The target is the Fels-1 Prophage Protein-like protein from Gammaproteobacteria.

Target sequence: MKRYLIIVLLVVLSPSTFAKPAPALKNPTQGVLCDQYFCANRNGISDSLTLTYLGEKRAKALASQGAFDKSAFTFSNGVFCDVKEKLCHVDRYFSDGKRSPVAEKETRLLFSGGDSQ

Starting nanobody binder, numbered sequentially: QVQLQESGGGLVQPGGSLRLSCAASGFTVSSYFMSWVRQAPGEGREWVSFIFPKGGVTYYADSVKGRFTIARDNVKNTLYLLMDSLKSDDTAVYYCAKGSGFFGGGAEDYWGQGTQVTVSS

Co-folded model of the target and the binder:
């Protein structure tokens, strides 16, 4: 048995498991995304949307934290969103000084559809 | 002076368990968002879990939910990661992180040295 990387490089470091994707975020209404812990809109994590869509237990858990930066946040599926950029990314980390790729679906659901007055 | 020292890593078989510890000094663990982050060989960093300062509310990445538990001991000023049902995909260096931005930004966190977890038969 031989261990190598024979050109393997081109094949990948591909994702090793596809049993099922991480749970998709909920989009209960235009401009709102939720995971199981909180909801956010284009202005960030929202205590009131969390109450509305996830109920009192989650809303109280979130509100009990007091003030913290709600304008940049990571959902439980790893997607990272930043209100200042108006973008979501596939994860929150930098690689070679650059943000991870834009998460186009989440970006559109959270930031583009909220252009109502 | 903020310092974080991770420990408790090691070699373990699939299905096994480990408890990682992060001894903190220079700040009070319960006053900040604290987190575990991991980095597998040749890969970027992946957040694993958060714990909020108040009430100890915990959040988990979907990849570890149900198998890992973040906890803290305010008397010892120490953060823990209890890992059960370990899989080969959990092989990584695990870092403890302090930062108001880890839930959000991620770029300004303090990190420890890391502790190696290896899951293999």
């Amino acid at each position: 048995m031989k261990r190598y990387l024979i050109i393997v490089l081109l094949v990948v470091l591909s994702p090793s498991t596809f049993a099922k994707p991480a749970p998709a975020l909920k989009n209960p209404t235009q401009g709102v995304l939720c995971d199981q812990y909180f909801c956010a809109n284009r202005n960030g994590i929202s205590d009131s949307l969390t109450l509305t869509y996830l109920g009192e237990k989650r809303a109280k858990a979130l509100a009990s934290q007091g003030a913290f930066d709600k304008s940049a946040f990571t959902f439980s599926n790893g997607v990272f969103c930043d209100v200042k950029e108006k973008l979501c990314h596939v994860d929150r980390y930098f690689s070679d000084g650059k943000r991870s790729p834009v998460a186009e679906k989440e970006t559109r659901l959270l930031f583009s559809g909220g252009d109502s007055q | 002076q903020v310092q974080l020292q991770e420990s408790g890593g090691g070699l373990v078989q699939p299905g096994g368990s480990l408890r990682l510890s992060c001894a903190a000094s220079g700040f009070t663990v319960s006053s900040y968002f604290m987190s575990w982050v991991r980095q597998a060989p040749g890969e970027g960093r992946e957040w694993v879990s958060f714990i909020f300062p108040k009430g100890g509310v915990t959040y988990y990445a979907d990849s570890v939910k149900g198998r890992f538990t973040i906890a803290r001991d305010n008397v010892k000023n120490t953060l823990y990661l209890l890992m059960d049902s370990l899989k080969s995909d959990d092989t990584a260096v695990y870092y403890c992180a302090k930062g108001s931005g880890f839930f959000g930004g991620g770029a300004e966190d303090y990190w420890g040295q890391g502790t190696q977890v290896t899951v293999s038969s």

Every structure and binding outcome here is computed, and none is measured.

Problem: What does mutating the binder's valine 57 to proline and tyrosine 59 to tryptophan do to binding?

Solution: It weakens predicted binding, so the starting design remains the incumbent. These CDR2 residues originally rest against target Ala61 and Tyr37, respectively, and the candidate has no reliable pose. Proline may strain the backbone, or tryptophan may crowd its partner.

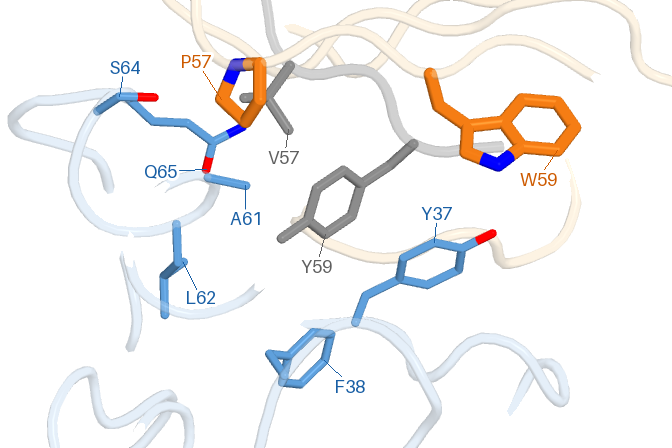
Valine 57 to proline and tyrosine 59 to tryptophan, with old side chains gray, new ones orange and target residues, including Tyr37 and Ala61, blue. These views use one predicted model apiece and draw its polar contacts as dashes; the text follows the consensus of the predictions, so the two can differ.

Problem: How do the binder mutations proline 53 to valine, tyrosine 59 to phenylalanine and phenylalanine 102 to isoleucine alter the interaction?

Solution: The modelled interaction is diminished. Beforehand, Pro53 grazes target Gln65, Tyr59 meets target Tyr37, and Phe102 has no lasting partner. The new arrangement is uncertain, and no single mutation can be blamed.

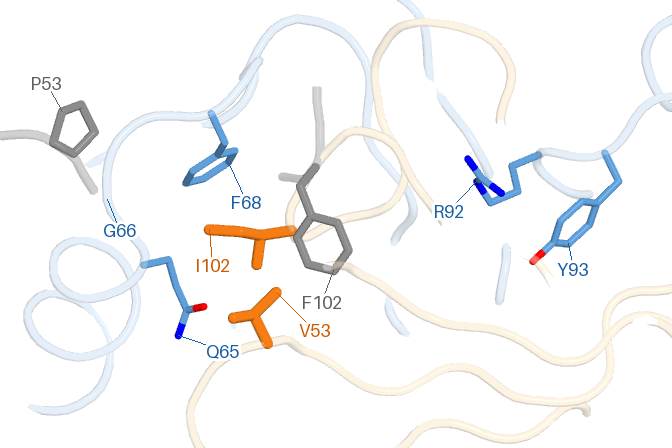
Phenylalanine 102 to isoleucine and proline 53 to valine, with target Gln65, Phe68 and Arg92.

Problem: What is the binding outcome of changing only the binder's phenylalanine 102 to aspartate?

Solution: A predicted reduction. Phe102 has no consistent target contact and the candidate cannot be placed reliably, so contacts do not explain it. The ring may help shape CDR3.

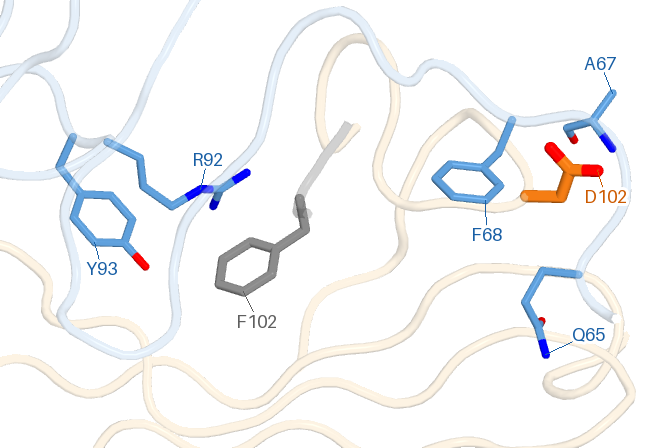
Overlay of phenylalanine 102 to aspartate, with target Phe68, Arg92 and Tyr93.

Problem: Is binding impaired by mutating the binder's phenylalanine 33 to arginine, phenylalanine 52 to proline and valine 57 to tryptophan?

Solution: Yes, severely, in the prediction. Both original rings lie against target Phe68, while Val57 meets target Ala61. No dependable complex emerges, plausibly because the aromatic cluster is dismantled, although tryptophan's bulk could contribute.

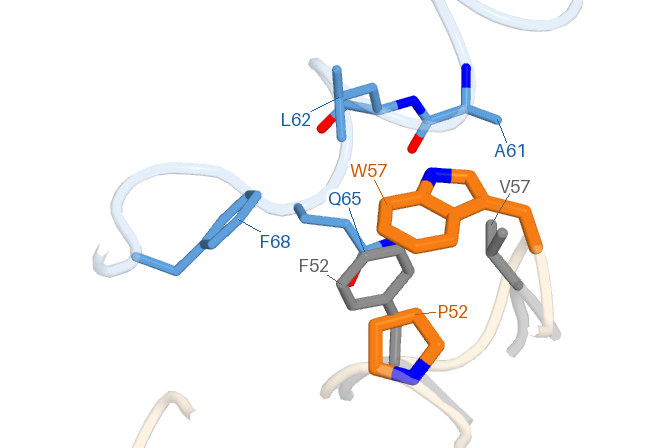
Overlay of valine 57 to tryptophan and phenylalanine 52 to proline, with target Ala61 and Phe68.

Problem: For tighter binding, is a binder with phenylalanine 33 to leucine and phenylalanine 52 to serine worth synthesizing?

Solution: No, it is expected to bind worse. The same two rings leave target Phe68, this time with binder Val57 intact. The pose is unresolved, but smaller side chains probably cover that hydrophobic surface poorly.

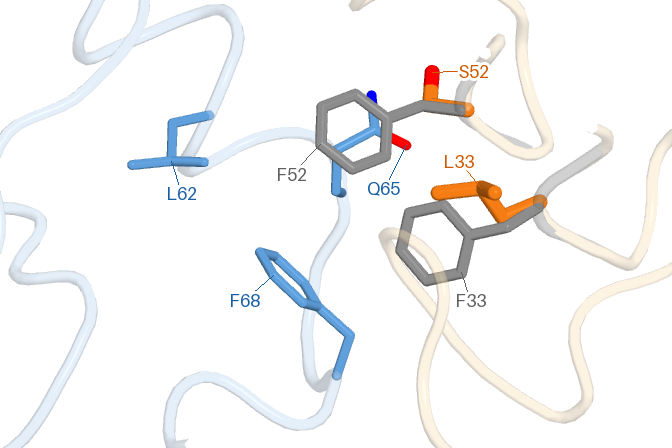
Overlay of phenylalanine 52 to serine and phenylalanine 33 to leucine, with target Gln65 and Phe68.

Problem: What does changing the binder's aspartate 109 to tryptophan do to binding?

Solution: It greatly weakens predicted binding. Asp109 in CDR3 forms a salt bridge with target Arg92, which a neutral indole cannot replace. The candidate finds no convincing pose, suggesting that this charge pair anchors the loop.

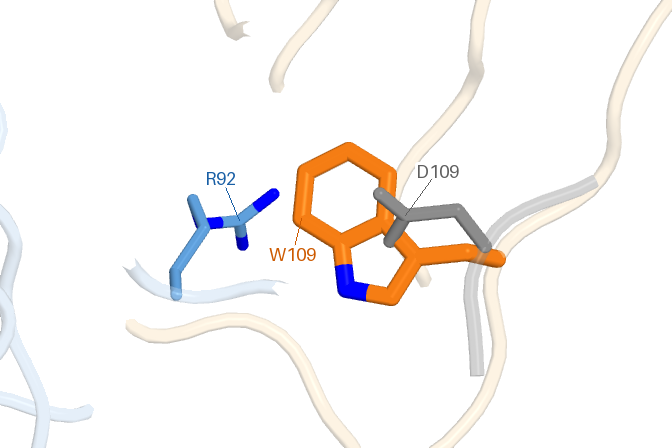
Overlay of aspartate 109 to tryptophan, with target Arg92.

Problem: How does mutating the binder's glycine 105 to valine alter the interaction?

Solution: The computed interaction is diminished. Gly105 skims target Ala72, Phe80, Arg92 and Arg99, whereas valine's placement is uncertain. Branching so close to the backbone may suit this stretch of CDR3 poorly.

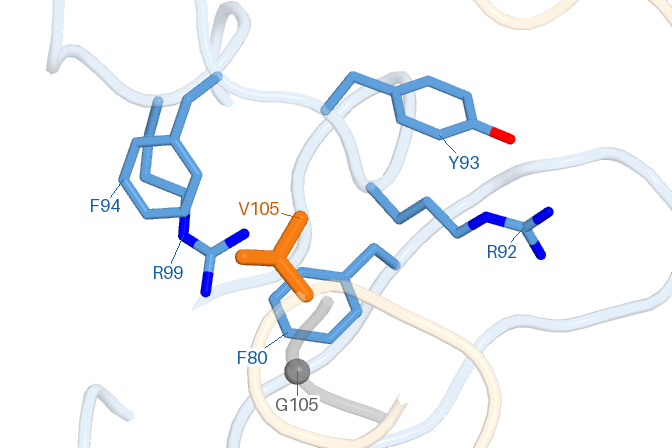
Glycine 105 to valine, with target Phe80, Arg92 and Arg99.

Problem: What is the binding outcome of the binder mutations phenylalanine 52 to tyrosine, phenylalanine 103 to leucine and glycine 106 to serine?

Solution: A predicted reduction. Originally, Phe103 nestles against target Phe38, Ile45 and Phe73, Phe52 meets target Gln65 and Phe68, and Gly106 lacks a regular partner. Leucine may fill its hydrophobic patch less well, but three mutations and an unreliable pose leave the cause open.

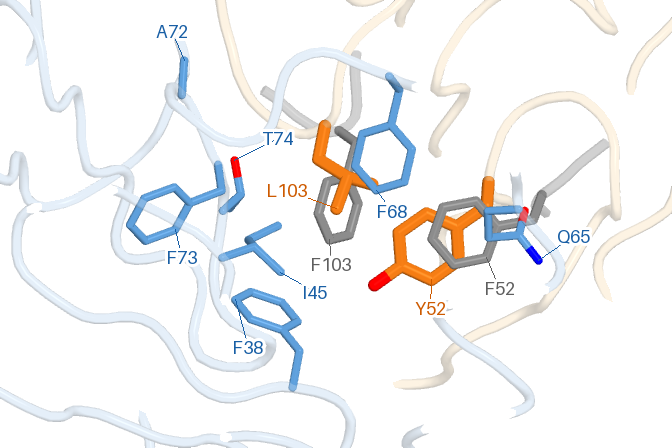
Phenylalanine 103 to leucine and phenylalanine 52 to tyrosine, with target Phe38, Phe68 and Phe73.

Problem: Is binding impaired by changing the binder's phenylalanine 33 to valine?

Solution: Yes, modelled binding is impaired. This candidate isolates the CDR1 ring that lies against target Phe68. Its new contacts are unclear, but valine is likely too short, so hydrophobicity alone seems insufficient.

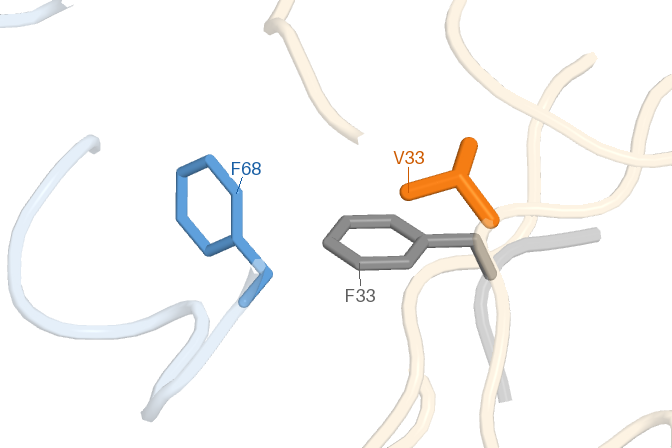
Phenylalanine 33 to valine, with target Phe68.

Problem: Is a binder with glycine 104 to tyrosine worth making for tighter binding?

Solution: No, it is predicted to bind worse. Gly104 lightly brushes target Ala72, Thr74, Phe80 and Arg92, and the candidate lacks a trustworthy pose. A broad, rigid ring may be hard to accommodate here.

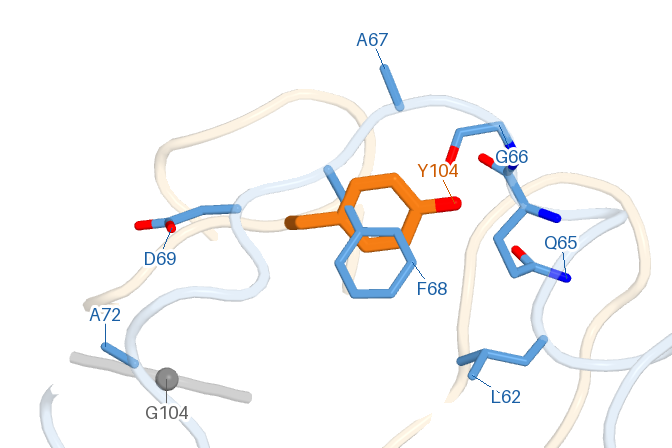
Overlay of glycine 104 to tyrosine, with target Phe68, Asp69 and Ala72.

Problem: What does mutating the binder's phenylalanine 52 to glutamate do to binding?

Solution: It weakens computed binding. Phe52 sits against target Gln65 and Phe68, while glutamate cannot be located confidently. A carboxylate probably pays to shed water beside that target ring without replacing the aromatic packing.

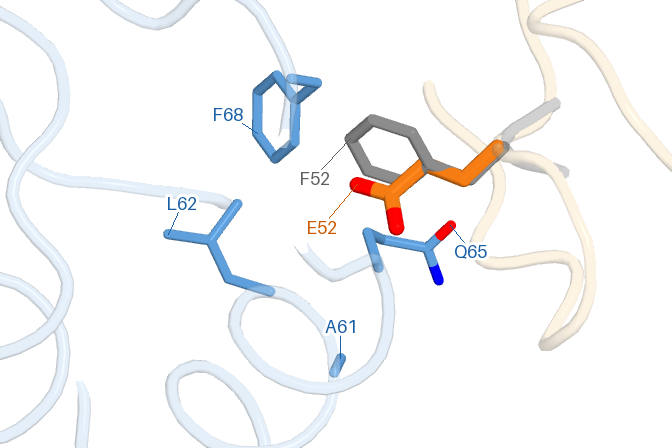
Overlay of phenylalanine 52 to glutamate, with target Gln65 and Phe68.

Problem: How do the binder mutations phenylalanine 52 to glutamine and glycine 105 to aspartate alter the interaction?

Solution: The predicted interaction is diminished. Gly105 lies near target Arg92 and Arg99, yet no reliable structure shows aspartate pairing with either. Losing a ring against target Phe68 could account for the result, so aspartate's own effect is unknown.

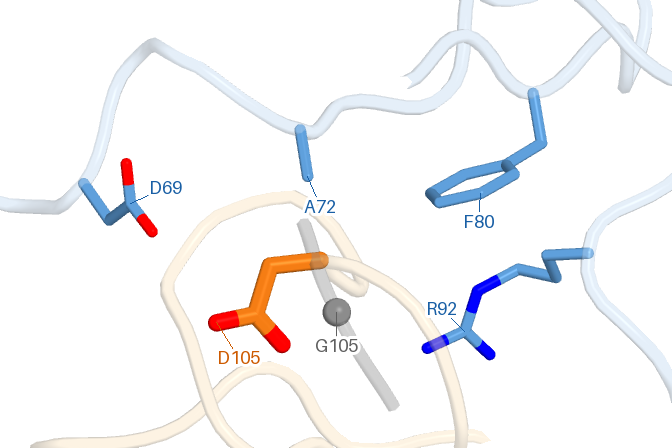
Glycine 105 to aspartate, with target Asp69, Phe80 and Arg92.

Problem: What is the binding outcome of changing the binder's glycine 106 to alanine?

Solution: A predicted improvement, and this candidate becomes the incumbent. Glycine has no persistent partner, whereas alanine just reaches target Arg92. So faint a contact explains little, though the methyl group may steady CDR3 by limiting backbone freedom.

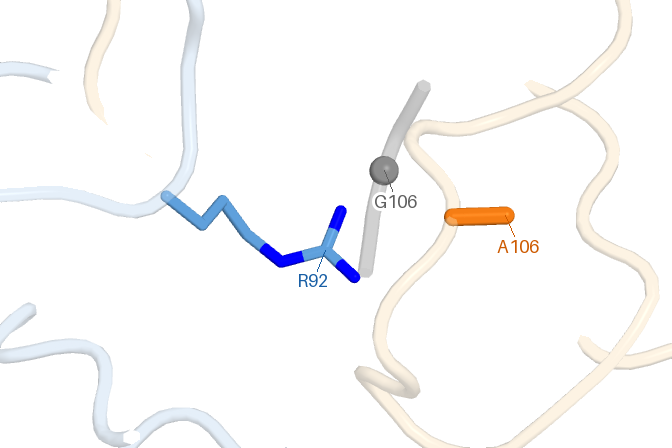
Glycine 106 to alanine, with target Arg92.

Problem: Is binding impaired by mutating the incumbent's glycine 104 to arginine?

Solution: Not at all; modelled binding is enhanced, and Arg104 is carried forward with Ala106. Glycine's backbone hydrogen bond to target Arg92 disappears, and arginine finds no stable partner. However, binder Ala106 gains a backbone-to-backbone bond with target Arg92, while binder Phe103 loses its packing against target Thr74. The benefit may come from a rearranged loop.

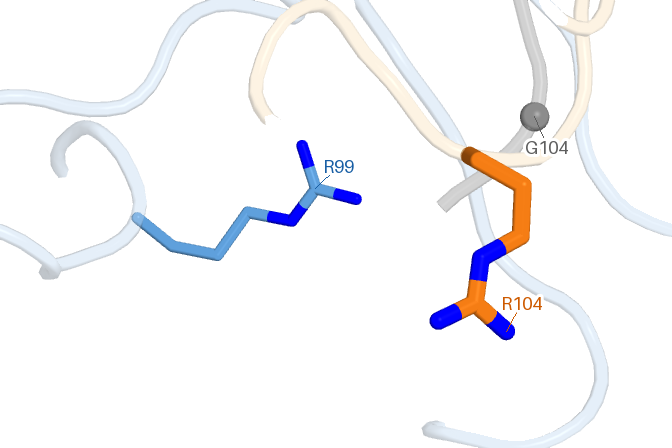
Overlay of glycine 104 to arginine, with target Arg99.

Problem: For tighter binding, is it worth synthesizing the incumbent with phenylalanine 103 to proline and glycine 105 to methionine?

Solution: No, it is expected to bind far worse, and the incumbent stays. By now Phe103 only grazes target Ala72, Phe73 and Phe80, and Gly105 skims target Phe80, Arg92 and Arg99. With the new pose unresolved, these light contacts cannot explain so large a loss.

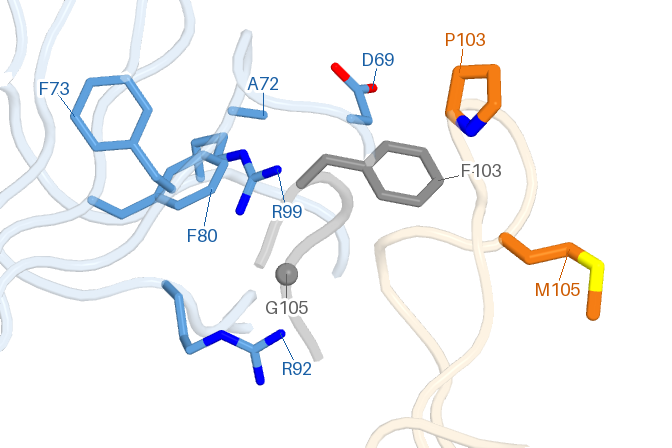
Overlay of phenylalanine 103 to proline and glycine 105 to methionine, with target Phe73, Phe80 and Arg92.

Problem: What does changing the binder's phenylalanine 103 to valine do to binding?

Solution: It sharply weakens predicted binding and is not kept. The ring's slight contacts with target Ala72, Phe73 and Phe80 give way to an uncertain pose. Position 103 seems to matter more than those contacts suggest, perhaps through loop shape.

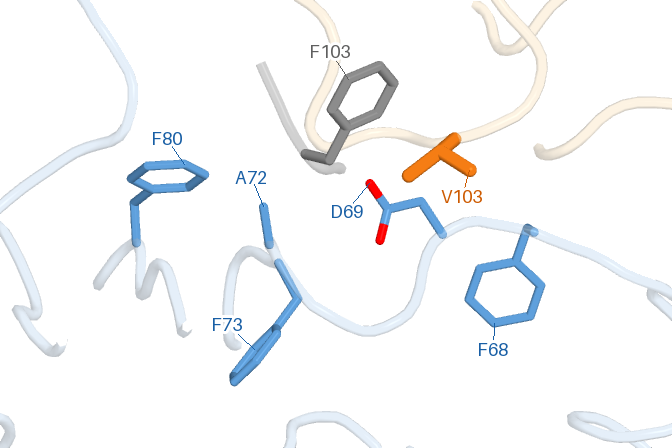
Overlay of phenylalanine 103 to valine, with target Ala72, Phe73 and Phe80.

Problem: How do the binder mutations valine 57 to leucine, glycine 99 to leucine and phenylalanine 103 to proline alter the interaction?

Solution: The computed interaction is enhanced, and all three enter the incumbent. Where Val57 meets only target Gln65, Leu57 also reaches target Ala61 and adds a backbone hydrogen bond to that glutamine. Leu99 brushes target Arg92, where glycine has no regular contact. Pro103 replaces light contacts with backbone hydrogen bonds to target Thr74 and packing against target Arg92.

Elsewhere, binder Gly56 hydrogen-bonds to target Gln65, and binder Phe102 and Arg104 settle against target Phe38 and Ala72, respectively. No mutation earns sole credit. Since Pro103 also appears in a much poorer candidate, its value probably depends on the accompanying residues.

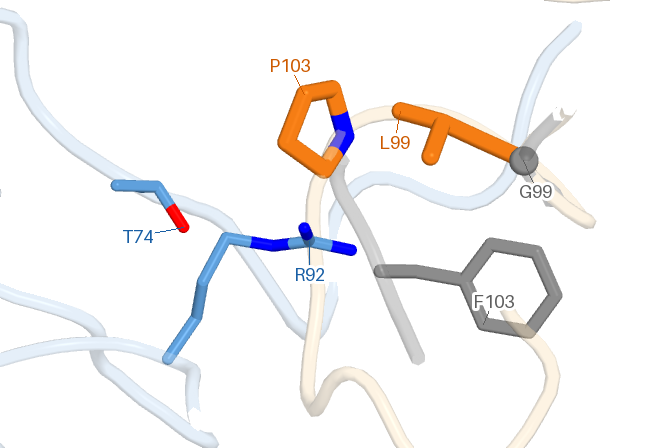
Overlay of phenylalanine 103 to proline and glycine 99 to leucine, with target Thr74 and Arg92.

Problem: What is the binding outcome of the binder mutations serine 31 to aspartate and glycine 105 to methionine?

Solution: A predicted improvement, and both are kept. Position 31 in CDR1 has no lasting target contact before or after. Gly105 merely grazes target Phe80 and Arg92, whereas Met105 lies against target Phe80, Phe94 and Arg99. Its flexible, nonpolar chain suits that aromatic patch, although its contribution is not isolated. The earlier loss with Pro103 and Met105 suggests that the pair needs a suitable background.

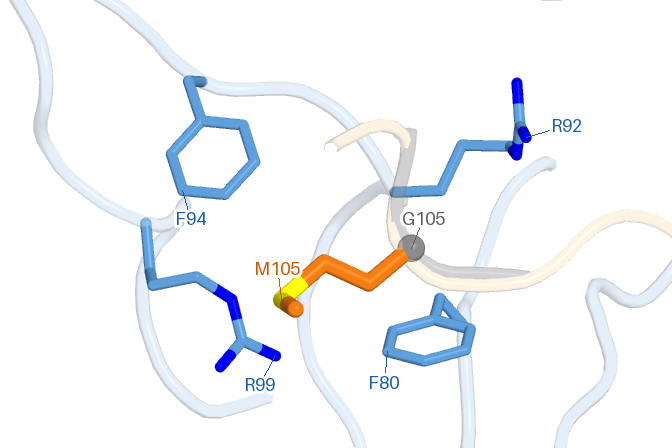
Glycine 105 to methionine, with target Phe80, Phe94 and Arg99.

This last candidate is the best overall, predicted to bind far better than the start, with a confidently modelled interface: QVQLQESGGGLVQPGGSLRLSCAASGFTVSDYFMSWVRQAPGEGREWVSFIFPKGGLTYYADSVKGRFTIARDNVKNTLYLLMDSLKSDDTAVYYCAKLSGFPRMAAEDYWGQGTQVTVSS

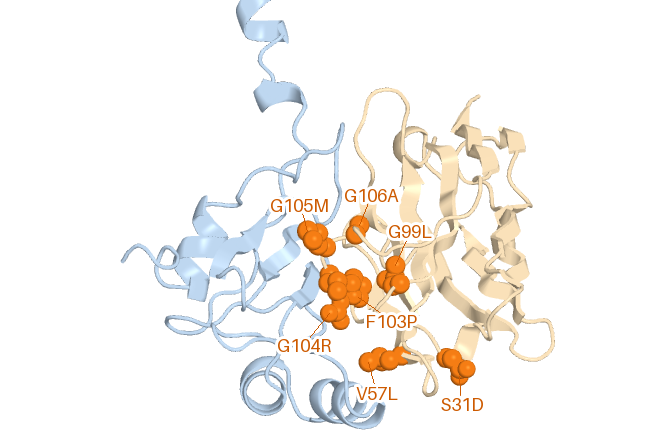
The whole final complex, with the target pale blue, the binder pale orange and side chains that differ from the start as orange spheres.

The predictions favor a binder with phenylalanines at 33 and 52 against target Phe68, and aspartate at 109 opposite target Arg92. In CDR2, the favored design places an aliphatic Leu57 against target Ala61 and Gln65, and an aromatic Tyr59 against target Tyr37 and Phe38. Binder framework residues Val37, Arg45, Trp47 and Trp111 surround target Tyr93, though no candidate tests them.

In CDR3, the predictions favor a combination. Binder Phe102 covers target Phe38, Ile45, Phe68 and Phe73, while the compact Pro103 and Ala106 bond through their backbones to target Thr74 and Arg92, respectively. Binder Arg104 ends up in a salt bridge with target Asp69, and Met105 supplies hydrophobic reach toward target Phe80 and Phe94.

They disfavor small or charged replacements for the binder's rings at 33 and 52, aspartate at 102, valine at 103 or 105, tyrosine at 104 and tryptophan at 109. Loop preferences appear to depend on context, so a mutation from a losing combination can merit another try once the incumbent changes.